The binder, an antibody Fv, covers a patch of helices and an adjoining loop on a NifU family protein from Trebonia. The target sequence may be just one domain of that protein.

Target sequence: MQDIASMLAADGYNLAVEELGHRVALTVSPGPEACEDCLVPKDVFRGIAAHQLGIEGDLIDITYPADLPGYQGSTH

Starting design: VH: QVQLVQSGAEVKKPGASVKVSCKASGYTSTNLYMHWVRQAPGQGLEWMGEIRIRRGTTNYNEKFNTRVTMTRDTSTSTVYMELSSLRSEDTAVYYCVLALGAFGRRDRIYWGQGTTVTVSS VL: DIQLTQSPSFLSASVGDRVTITCSASTSVLFFEWYQQKPGKAPKLLIYTASYLASGVPSRFSGSGSGTEFTLTISSLQPEDFATYYCHQSSLSSSTFGQGTKLEIK

The predicted pose of the binder on its target:
Amino acid sequence: MQDIASMLAADGYNLAVEELGHRVALTVSPGPEACEDCLVPKDVFRGIAAHQLGIEGDLIDITYPADLPGYQGSTH
Amino acid sequence: QVQLVQSGAEVKKPGASVKVSCKASGYTSTNLYMHWVRQAPGQGLEWMGEIRIRRGTTNYNEKFNTRVTMTRDTSTSTVYMELSSLRSEDTAVYYCVLALGAFGRRDRIYWGQGTTVTVSS
Amino acid sequence: DIQLTQSPSFLSASVGDRVTITCSASTSVLFFEWYQQKPGKAPKLLIYTASYLASGVPSRFSGSGSGTEFTLTISSLQPEDFATYYCHQSSLSSSTFGQGTKLEIK
């Protein structure tokens, strides 16, 4: 997950990873320099994360900036 | 529409330098990377390096690190790749390639038309 | 330092054939793409992130694989598919192309 976190940071996003029993919660939040049109679709991110974590994608909960309260960004 | 237009063909002698330009237009993203990829006649594709357009920071393939310099001019939306101490094996087509972000939209990659550089005695 | 090895390097096939090209990486890769290149043209993105079809690419193209082993499949070869195909990987610090697979008409 660190390579993914580093690449997201280069695009202006913070990645938070939380283990919740058998599940993993991934939260992508925007920083001041966030590239609004730089995020892959959630299903693509889930596939990449599942491979890196070695777990089923169904066990991964993903929060993107558009899911966060008060987010004001391009929806595309 | 995103468009990448590269400078024209160059003929150089060994030991000279070449500077290829790539002008980008039609994009709205603020986190763009320009990559350079070359292809010698009858050969495959070879990544040379990248420049993050906003900050001007570069990352070069180790093979070229002592000879390549990438710069940008944000006022004209142009990126430059300079290759010094040219050899005959540097004869190739040089492509600029625009990508959105490091993690980015992997489906949004744009290629320039290519610039032929010929190095001969 | 990641090596990508394509197999086969040359392939002769007929229109209508099912064609499979493989690419092996020396270590696990993060992002993986397939490109098509015709003579005198820049490469064209076919598949991104191993299995996602790029815009405007016909559905007869598909990609699969993860980690170190990746496959490009053309389900029913068309005359316009004769080209050279390259696999590609990238990460924050590196970008590597495979050596290419030239697909020729039989």
């Amino acid at each position: 997950m660190q390579d993914i976190a580093s690449m997201l940071a280069a695009d202006g996003y913070n990645l938070a990873v939380e283990e919740l029993g058998h599940r993993v919660a991934l939260t992508v939040s925007p920083g001041p320099e966030a590239c609004e049109d730089c995020l892959v679709p959630k299903d693509v991110f889930r596939g990449i994360a599942a491979h890196q974590l070695g777990i089923e994608g169904d066990l991964i909960d993903i929060t993107y900036p558009a899911d966060l309260p008060g987010y004001q960004g391009s929806t595309h | 529409q995103v468009q990448l237009v590269q400078s024209g063909a160059e003929v150089k002698k060994p030991g000279a330098s070449v500077k290829v330009s790539c002008k980008a237009s039609g994009y709205t993203s603020t986190n763009l990377y320009m990559h350079w990829v070359r292809q010698a006649p009858g050969q495959g594709l070879e990544w040379m390096g990248e420049i993050r357009i906003r900050r001007g920071t570069t990352n070069y393939n180790e093979k070229f690190n002592t000879r390549v310099t990438m710069t940008r001019d944000t006022s004209t939306s142009t990126v430059y790749m300079e290759l010094s101490s040219l050899r005959s094996e540097d004869t190739a087509v040089y492509y600029c390639v625009l990508a959105l972000g490091a993690f980015g939209r992997r489906d949004r990659i744009y290629w320039g038309q290519g610039t032929t550089v010929t190095v001969s005695s | 330092d990641i090596q990508l090895t394509q197999s086969p390097s040359f392939l002769s096939a007929s229109v209508g054939d099912r064609v499979t090209i493989t690419c092996s990486a020396s270590t696990s890769v993060l992002f993986f793409e397939w490109y098509q290149q015709k003579p005198g043209k820049a490469p064209k993105l076919l598949i991104y992130t191993a299995s996602y079809l790029a815009s405007g690419v016909p559905s007869r193209f598909s990609g699969s694989g993860s980690g170190t082993e990746f496959t490009l499949t053309i389900s029913s070869l068309q005359p316009e598919d004769f080209a050279t195909y390259y696999c590609h990987q990238s990460s924050l610090s590196s970008s590597t192309f495979g050596q290419g697979t030239k697909l020729e008409i039989k």

Target residues I4, M7, L8, V44, F45 and I48 on the helices, with V40 from the loop, form a hydrophobic surface. Beside it lie the acidic D11, E33 and D37 and the exposed backbone of C38. At the start, H:F103 in CDR-H3 sits among the hydrophobic residues, the other heavy-chain loops meet the acidic side, and the light chain rests against the helices.

H: and L: mark the binder's heavy and light chains, and residues without a prefix are the target's. Numbering is sequential along each chain. Every structure and outcome here is computed, and none is measured. Each mutant is built on and compared with the reference, the best design so far.

## Mutant 1

H:L100I/L:S91T scores level with the reference, which stays. In CDR-H3, isoleucine only grazes D37 and C38, as leucine does. In CDR-L3, threonine is as marginal against M7 as serine. These conservative edits appear to offer the target little that is new.

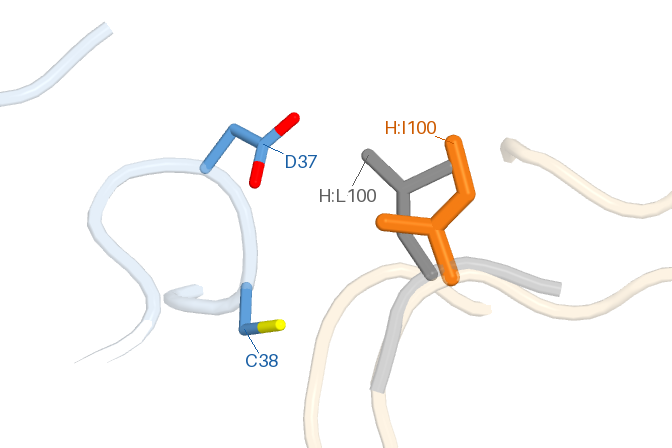
H:L100I is shown near D37 and C38, with the old side chain gray, the new one orange and target residues blue. These views use one predicted model apiece and draw its polar contacts as dashes; only those that persist from model to model count as bonds in the text.

## Mutant 2

H:G101R scores below the reference and is dropped. The CDR-H3 glycine lies just within reach of D11 and C38, while the arginine mutant cannot be placed reliably on the target. Despite the nearby acid, the loop may lack room for a large side chain or need glycine's backbone freedom.

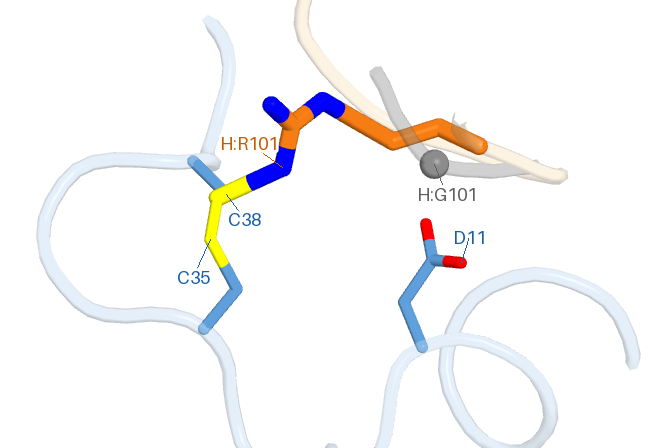
H:G101R is shown with D11, C35 and C38.

## Mutant 3

H:R54N/H:L100F is superior by the score and becomes the reference. Position 54 in CDR-H2 gives up a faint contact with E33. The phenylalanine lies against D37, which leucine hardly reaches, and H:R108 gains a salt bridge to that aspartate, although H:R105 loses its backbone hydrogen bond to C38. A closer fit around D37 plausibly explains the gain, but neither edit is tested alone.

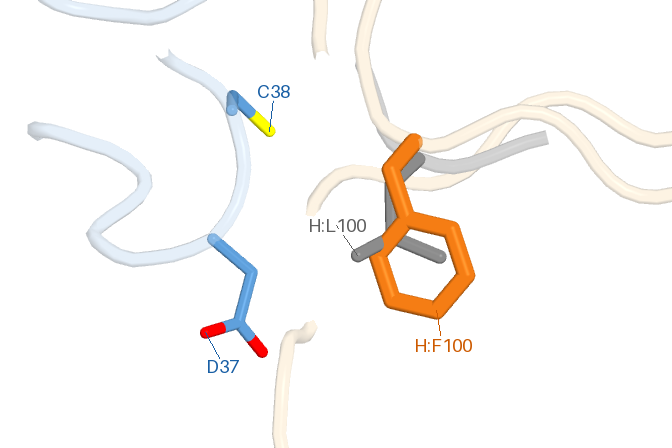
H:L100F is shown beside D37 and C38.

## Mutant 4

H:N54R/H:R105E/L:L30I scores above the reference, and all three edits carry forward. The restored H:R54 forms a salt bridge with E33. In CDR-H3, H:E105 rests on P41, whereas arginine lies along D37, C38 and L39. In CDR-L1, isoleucine keeps leucine's contact with M7 but not those with I4 and Q52.

H:R108 also gains a hydrogen bond to the D37 backbone and L:F31 reaches V40, while H:G104 loses its bond to D11. The benefit may come from this resettling and cannot be assigned to one edit.

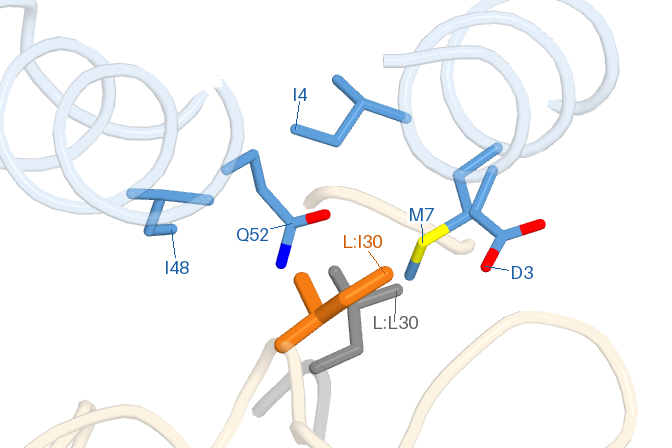
L:L30I is shown among D3, I4, M7, I48 and Q52.

## Mutant 5

H:Y33T/H:A102Y/H:R106M is inferior by the score and is set aside. Threonine loses a slight CDR-H1 contact with A10 and D11. In CDR-H3, tyrosine keeps alanine's interactions and spreads onto A10 and D11, and methionine reaches V40. However, H:S29 loses its hydrogen bond to D37, and H:N31 trades its original bonds for one to the D11 backbone. The added packing seems not to repay this disturbance of CDR-H1.

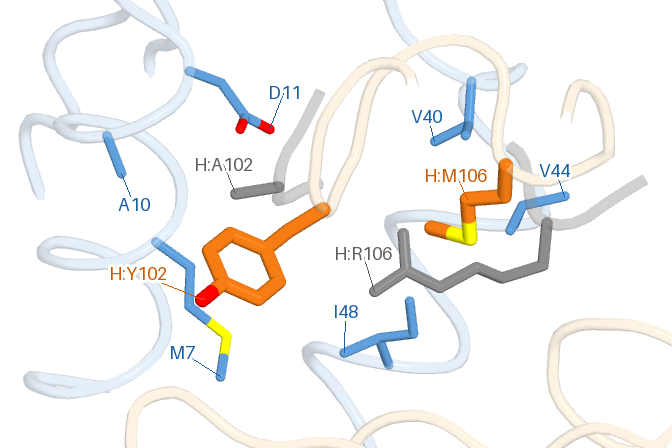
H:A102Y and H:R106M are shown with M7, A10, D11, V40, V44 and I48.

## Mutant 6

H:R55K/H:R108K/L:S91W scores far below the reference and is discarded. In the reference, H:R55 pairs with E33, H:R108 holds D37, and L:S91 touches M7. The mutant has no dependable modelled arrangement. Lysine keeps the charge but lacks arginine's broad hydrogen-bonding group, and tryptophan may crowd the helix, so any of the edits could be responsible.

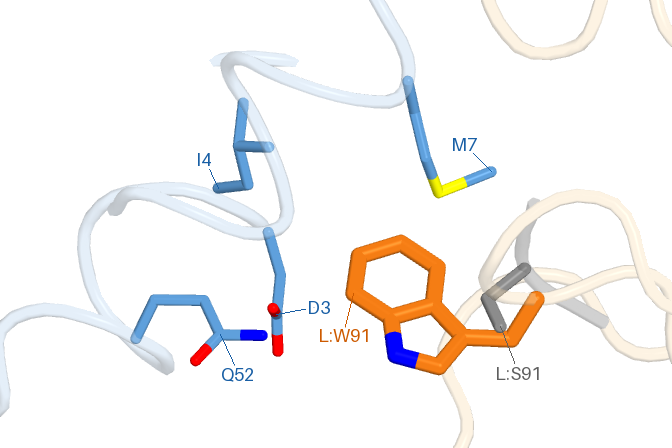
L:S91W is shown with D3, I4, M7 and Q52.

## Mutant 7

With H:S29R/L:Y52F, the design scores below the reference, and neither edit is kept. In CDR-H1, arginine replaces serine's hydrogen bond to D37 with salt bridges to E36 and D37. In CDR-L2, phenylalanine covers V44 as tyrosine does. Meanwhile, H:N31 and H:R108 lose bonds to the target backbone, and H:R54 separates from E33. The new charge pairs may come at the expense of the existing polar network.

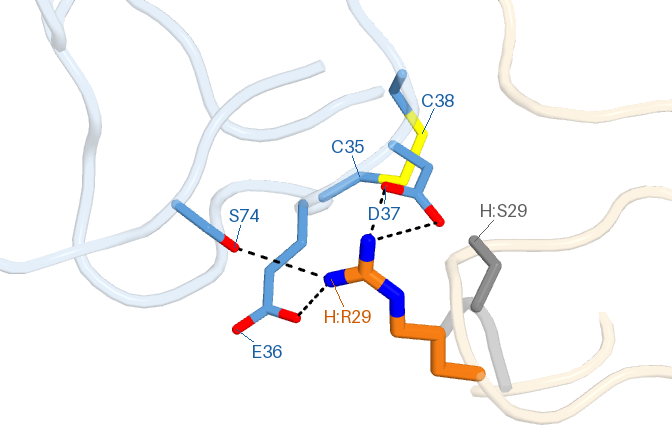
H:S29R is shown with C35, E36, D37, C38 and S74.

## Mutant 8

H:G101Y/L:F31Y/L:Y52F is far inferior by the score and goes no further. The prediction settles on no trustworthy complex. A large residue again replaces the glycine near D11 and C38, which makes it a likely cause given mutant 2. The hydroxyl added to L:F31 could also be unwelcome against the nonpolar M7, V40 and I48. The effect of L:Y52F beside V44 cannot be separated.

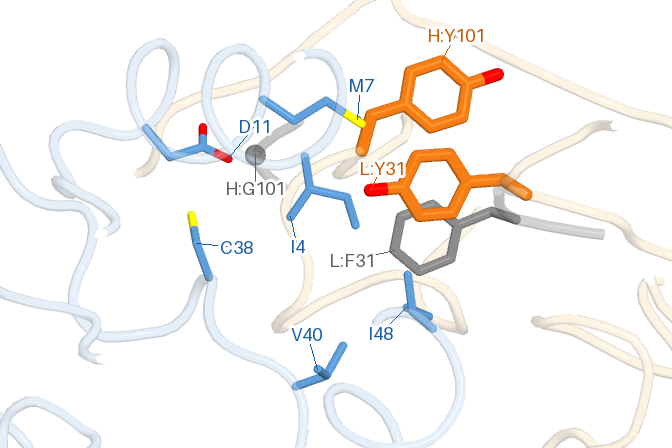
L:F31Y and H:G101Y are shown with I4, M7, D11, C38, V40 and I48.

## Mutant 9

L:S91K scores above the reference and replaces it. Serine touches only M7, while lysine keeps that contact and extends to D3, forming a salt bridge. Its flexible hydrocarbon stem and charged tip seem well matched to a methionine with an acid beyond it. H:F103 also gains a backbone hydrogen bond with V40. The salt bridge from H:R54 to E33 disappears, which suggests that it is dispensable.

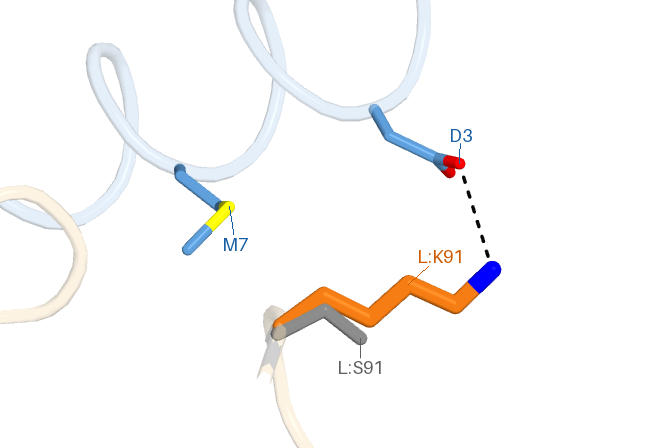
L:S91K is shown with D3 and M7.

## Mutant 10

H:E105F is inferior by the score, so the glutamate stays. Glutamate lies against V40 and P41, but phenylalanine finds no consistent partner. H:F103 loses its backbone bond with V40 and its contact with I48, and H:S29 releases D37. Although V40 and P41 are nonpolar, the ring appears to unsettle the way CDR-H3 sits.

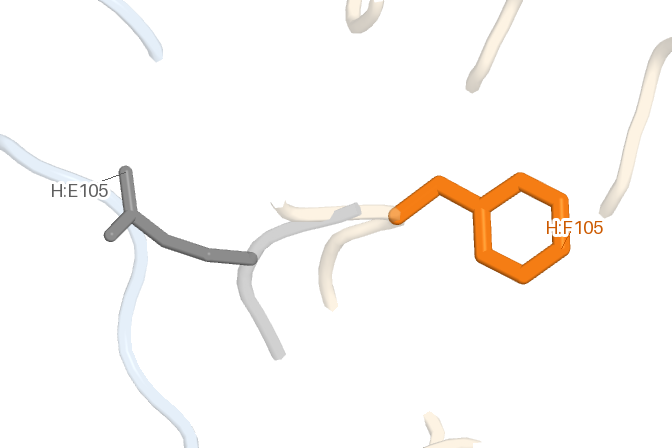
H:E105F is shown with the old binder laid onto the new pose and no target residue near enough to draw.

## Mutant 11

H:F103W/H:G104P/L:T49I falls far below the reference in score and is dropped. No credible binding geometry emerges. Tryptophan may overfill the hydrophobic site that holds H:F103. Proline restricts the loop and has no amide hydrogen, which could break the backbone bond that H:G104 makes with C38. L:T49 in CDR-L2 only skims V44 and I48, making its edit a less obvious cause, though none is isolated.

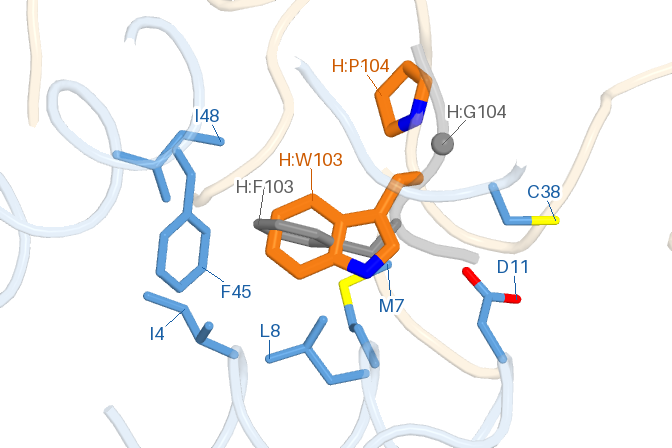
H:F103W and H:G104P are shown with I4, M7, L8, D11, C38, F45 and I48.

## Mutant 12

L:S28D roughly ties with the reference and is not adopted. The CDR-L1 serine brushes H51 and Q52, and aspartate makes a hydrogen bond to H51. At the edge of the interface, such a bond may do little more than replace one with water.

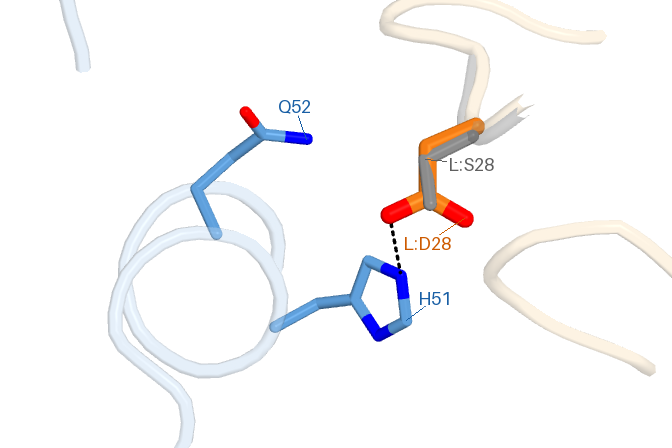
L:S28D is shown beside H51 and Q52.

## Mutant 13

H:S29A/H:F100P/L:S28D scores below the reference, which stands. Alanine lacks the hydroxyl that bonds to D37, proline loses phenylalanine's now slight contact with C38, and L:D28 only just reaches H51. H:R108 also loses its salt bridge to D37. A looser hold on that aspartate is a plausible explanation.

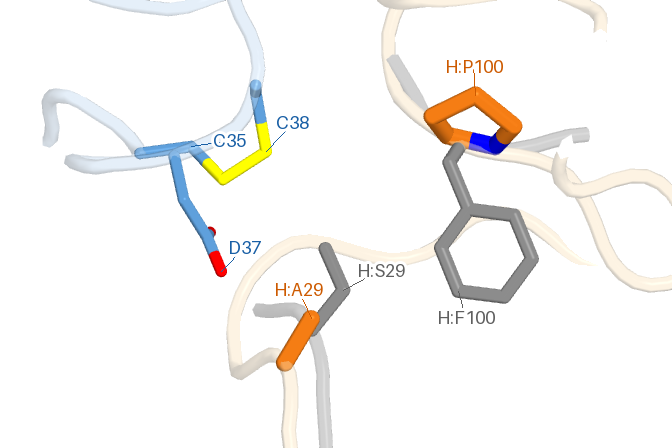
H:S29A and H:F100P are shown with C35, D37 and C38.

## Mutant 14

H:F100P/L:S28D is inferior by the score and is not kept. Proline has no lasting target contact, and L:D28 merely skirts H51 and Q52. H:S29, though unedited, loses its bond to D37, as does the H:R108 salt bridge, and H:G104 detaches from C38. Because L:S28D alone is neutral, the proline is the probable cause. Position 100 may help shape CDR-H3 even when it has little contact itself.

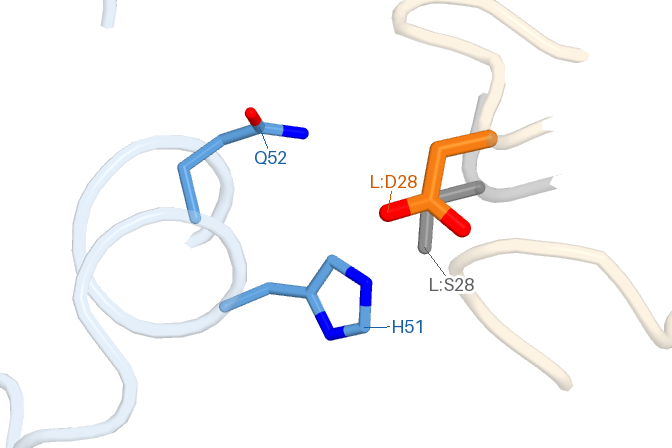
L:S28D is shown with H51 and Q52.

## Mutant 15

By the score, H:S29A/H:R108K is far inferior, and the reference remains. Both original residues bond to D37, and neither replacement holds any part of the target. H:N31 also loses its contact with C35, and H:F103 its contact with V40. Giving up both partners of D37 seems to loosen the whole target loop from the binder.

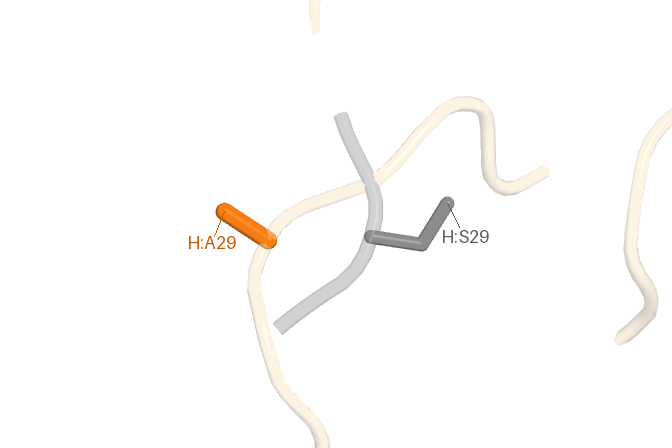
H:S29A is shown with the old binder superposed on the new pose and no target residue within drawing range.

## Mutant 16

H:R55Y/H:R108K scores below the reference and is left behind. In CDR-H2, tyrosine reduces the salt bridge with E33 to a hydrogen bond. Lysine again fails to engage D37, and H:S29 loses its bond there too. Every mutant with H:R108K fares worse, suggesting that charge alone cannot replace this arginine, although the edit always has company.

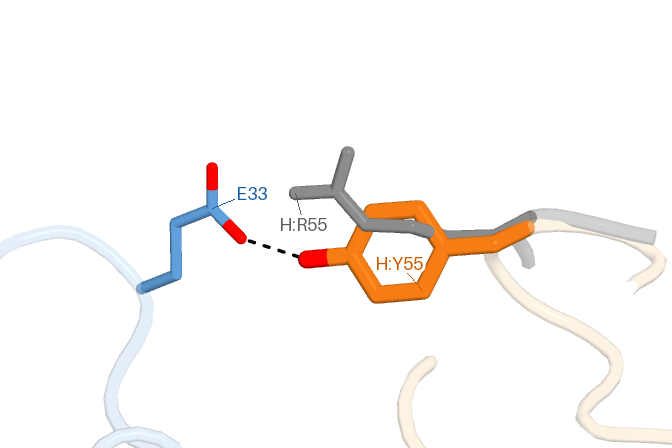
H:R55Y is shown with E33.

## Mutant 17

H:A102I/L:L92I scores far below the reference and is discarded. H:I102 keeps alanine's contact with M7 and its backbone bond to D11, and L:I92 in CDR-L3 still touches S6. Elsewhere, H:E105 leaves P41, H:R108 loses its bond to the D37 backbone, and L:I30 leaves Q52. Branching close to the backbone might strain either loop, but the contacts do not explain so large a drop.

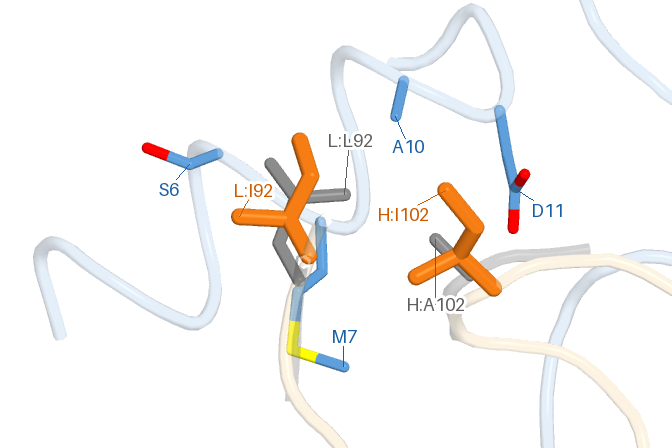
H:A102I and L:L92I are shown with S6, M7, A10 and D11.

## The resulting design

The best design is mutant 9, which differs from the start by H:L100F/H:R105E/L:L30I/L:S91K. It scores far above the starting design, and its interface is predicted with moderate confidence.

Final design: VH: QVQLVQSGAEVKKPGASVKVSCKASGYTSTNLYMHWVRQAPGQGLEWMGEIRIRRGTTNYNEKFNTRVTMTRDTSTSTVYMELSSLRSEDTAVYYCVLAFGAFGERDRIYWGQGTTVTVSS VL: DIQLTQSPSFLSASVGDRVTITCSASTSVIFFEWYQQKPGKAPKLLIYTASYLASGVPSRFSGSGSGTEFTLTISSLQPEDFATYYCHQSKLSSSTFGQGTKLEIK

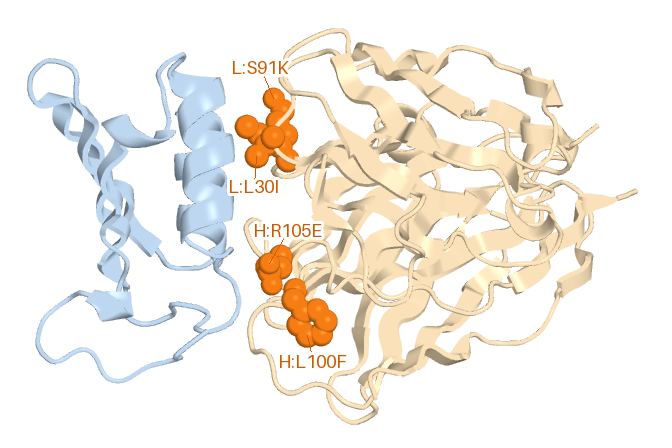
The whole final complex is shown with the target pale blue, the binder pale orange and the side chains that differ from the start as orange spheres.

## What the predictions favor

The predictions favor a phenylalanine at H:103 set among I4, M7, L8, V40, F45 and I48. Small neighbors, H:G101, H:A102 and H:G104, appear to let the CDR-H3 backbone bond to D11, C38 and V40. H:F100 and H:E105 accompany the better designs, and L:I30, L:F31 and L:Y52 add nonpolar cover over the helices.

Around this core, the target's acids are best met by particular donors: H:R108 and H:S29 for D37, H:N31 for D11, H:R55 for E33, and L:K91 for D3. That lysine is the only gain traced to a single edit.

The predictions disfavor large residues at H:101, phenylalanine at H:105 and probably proline at H:100. Bulkier residues at H:102 to H:104 and lysine at H:108 also appear only in lower-scoring mutants, though always alongside other edits. Extra contacts seem to offer little when they sit at the rim or disturb the hold on D37.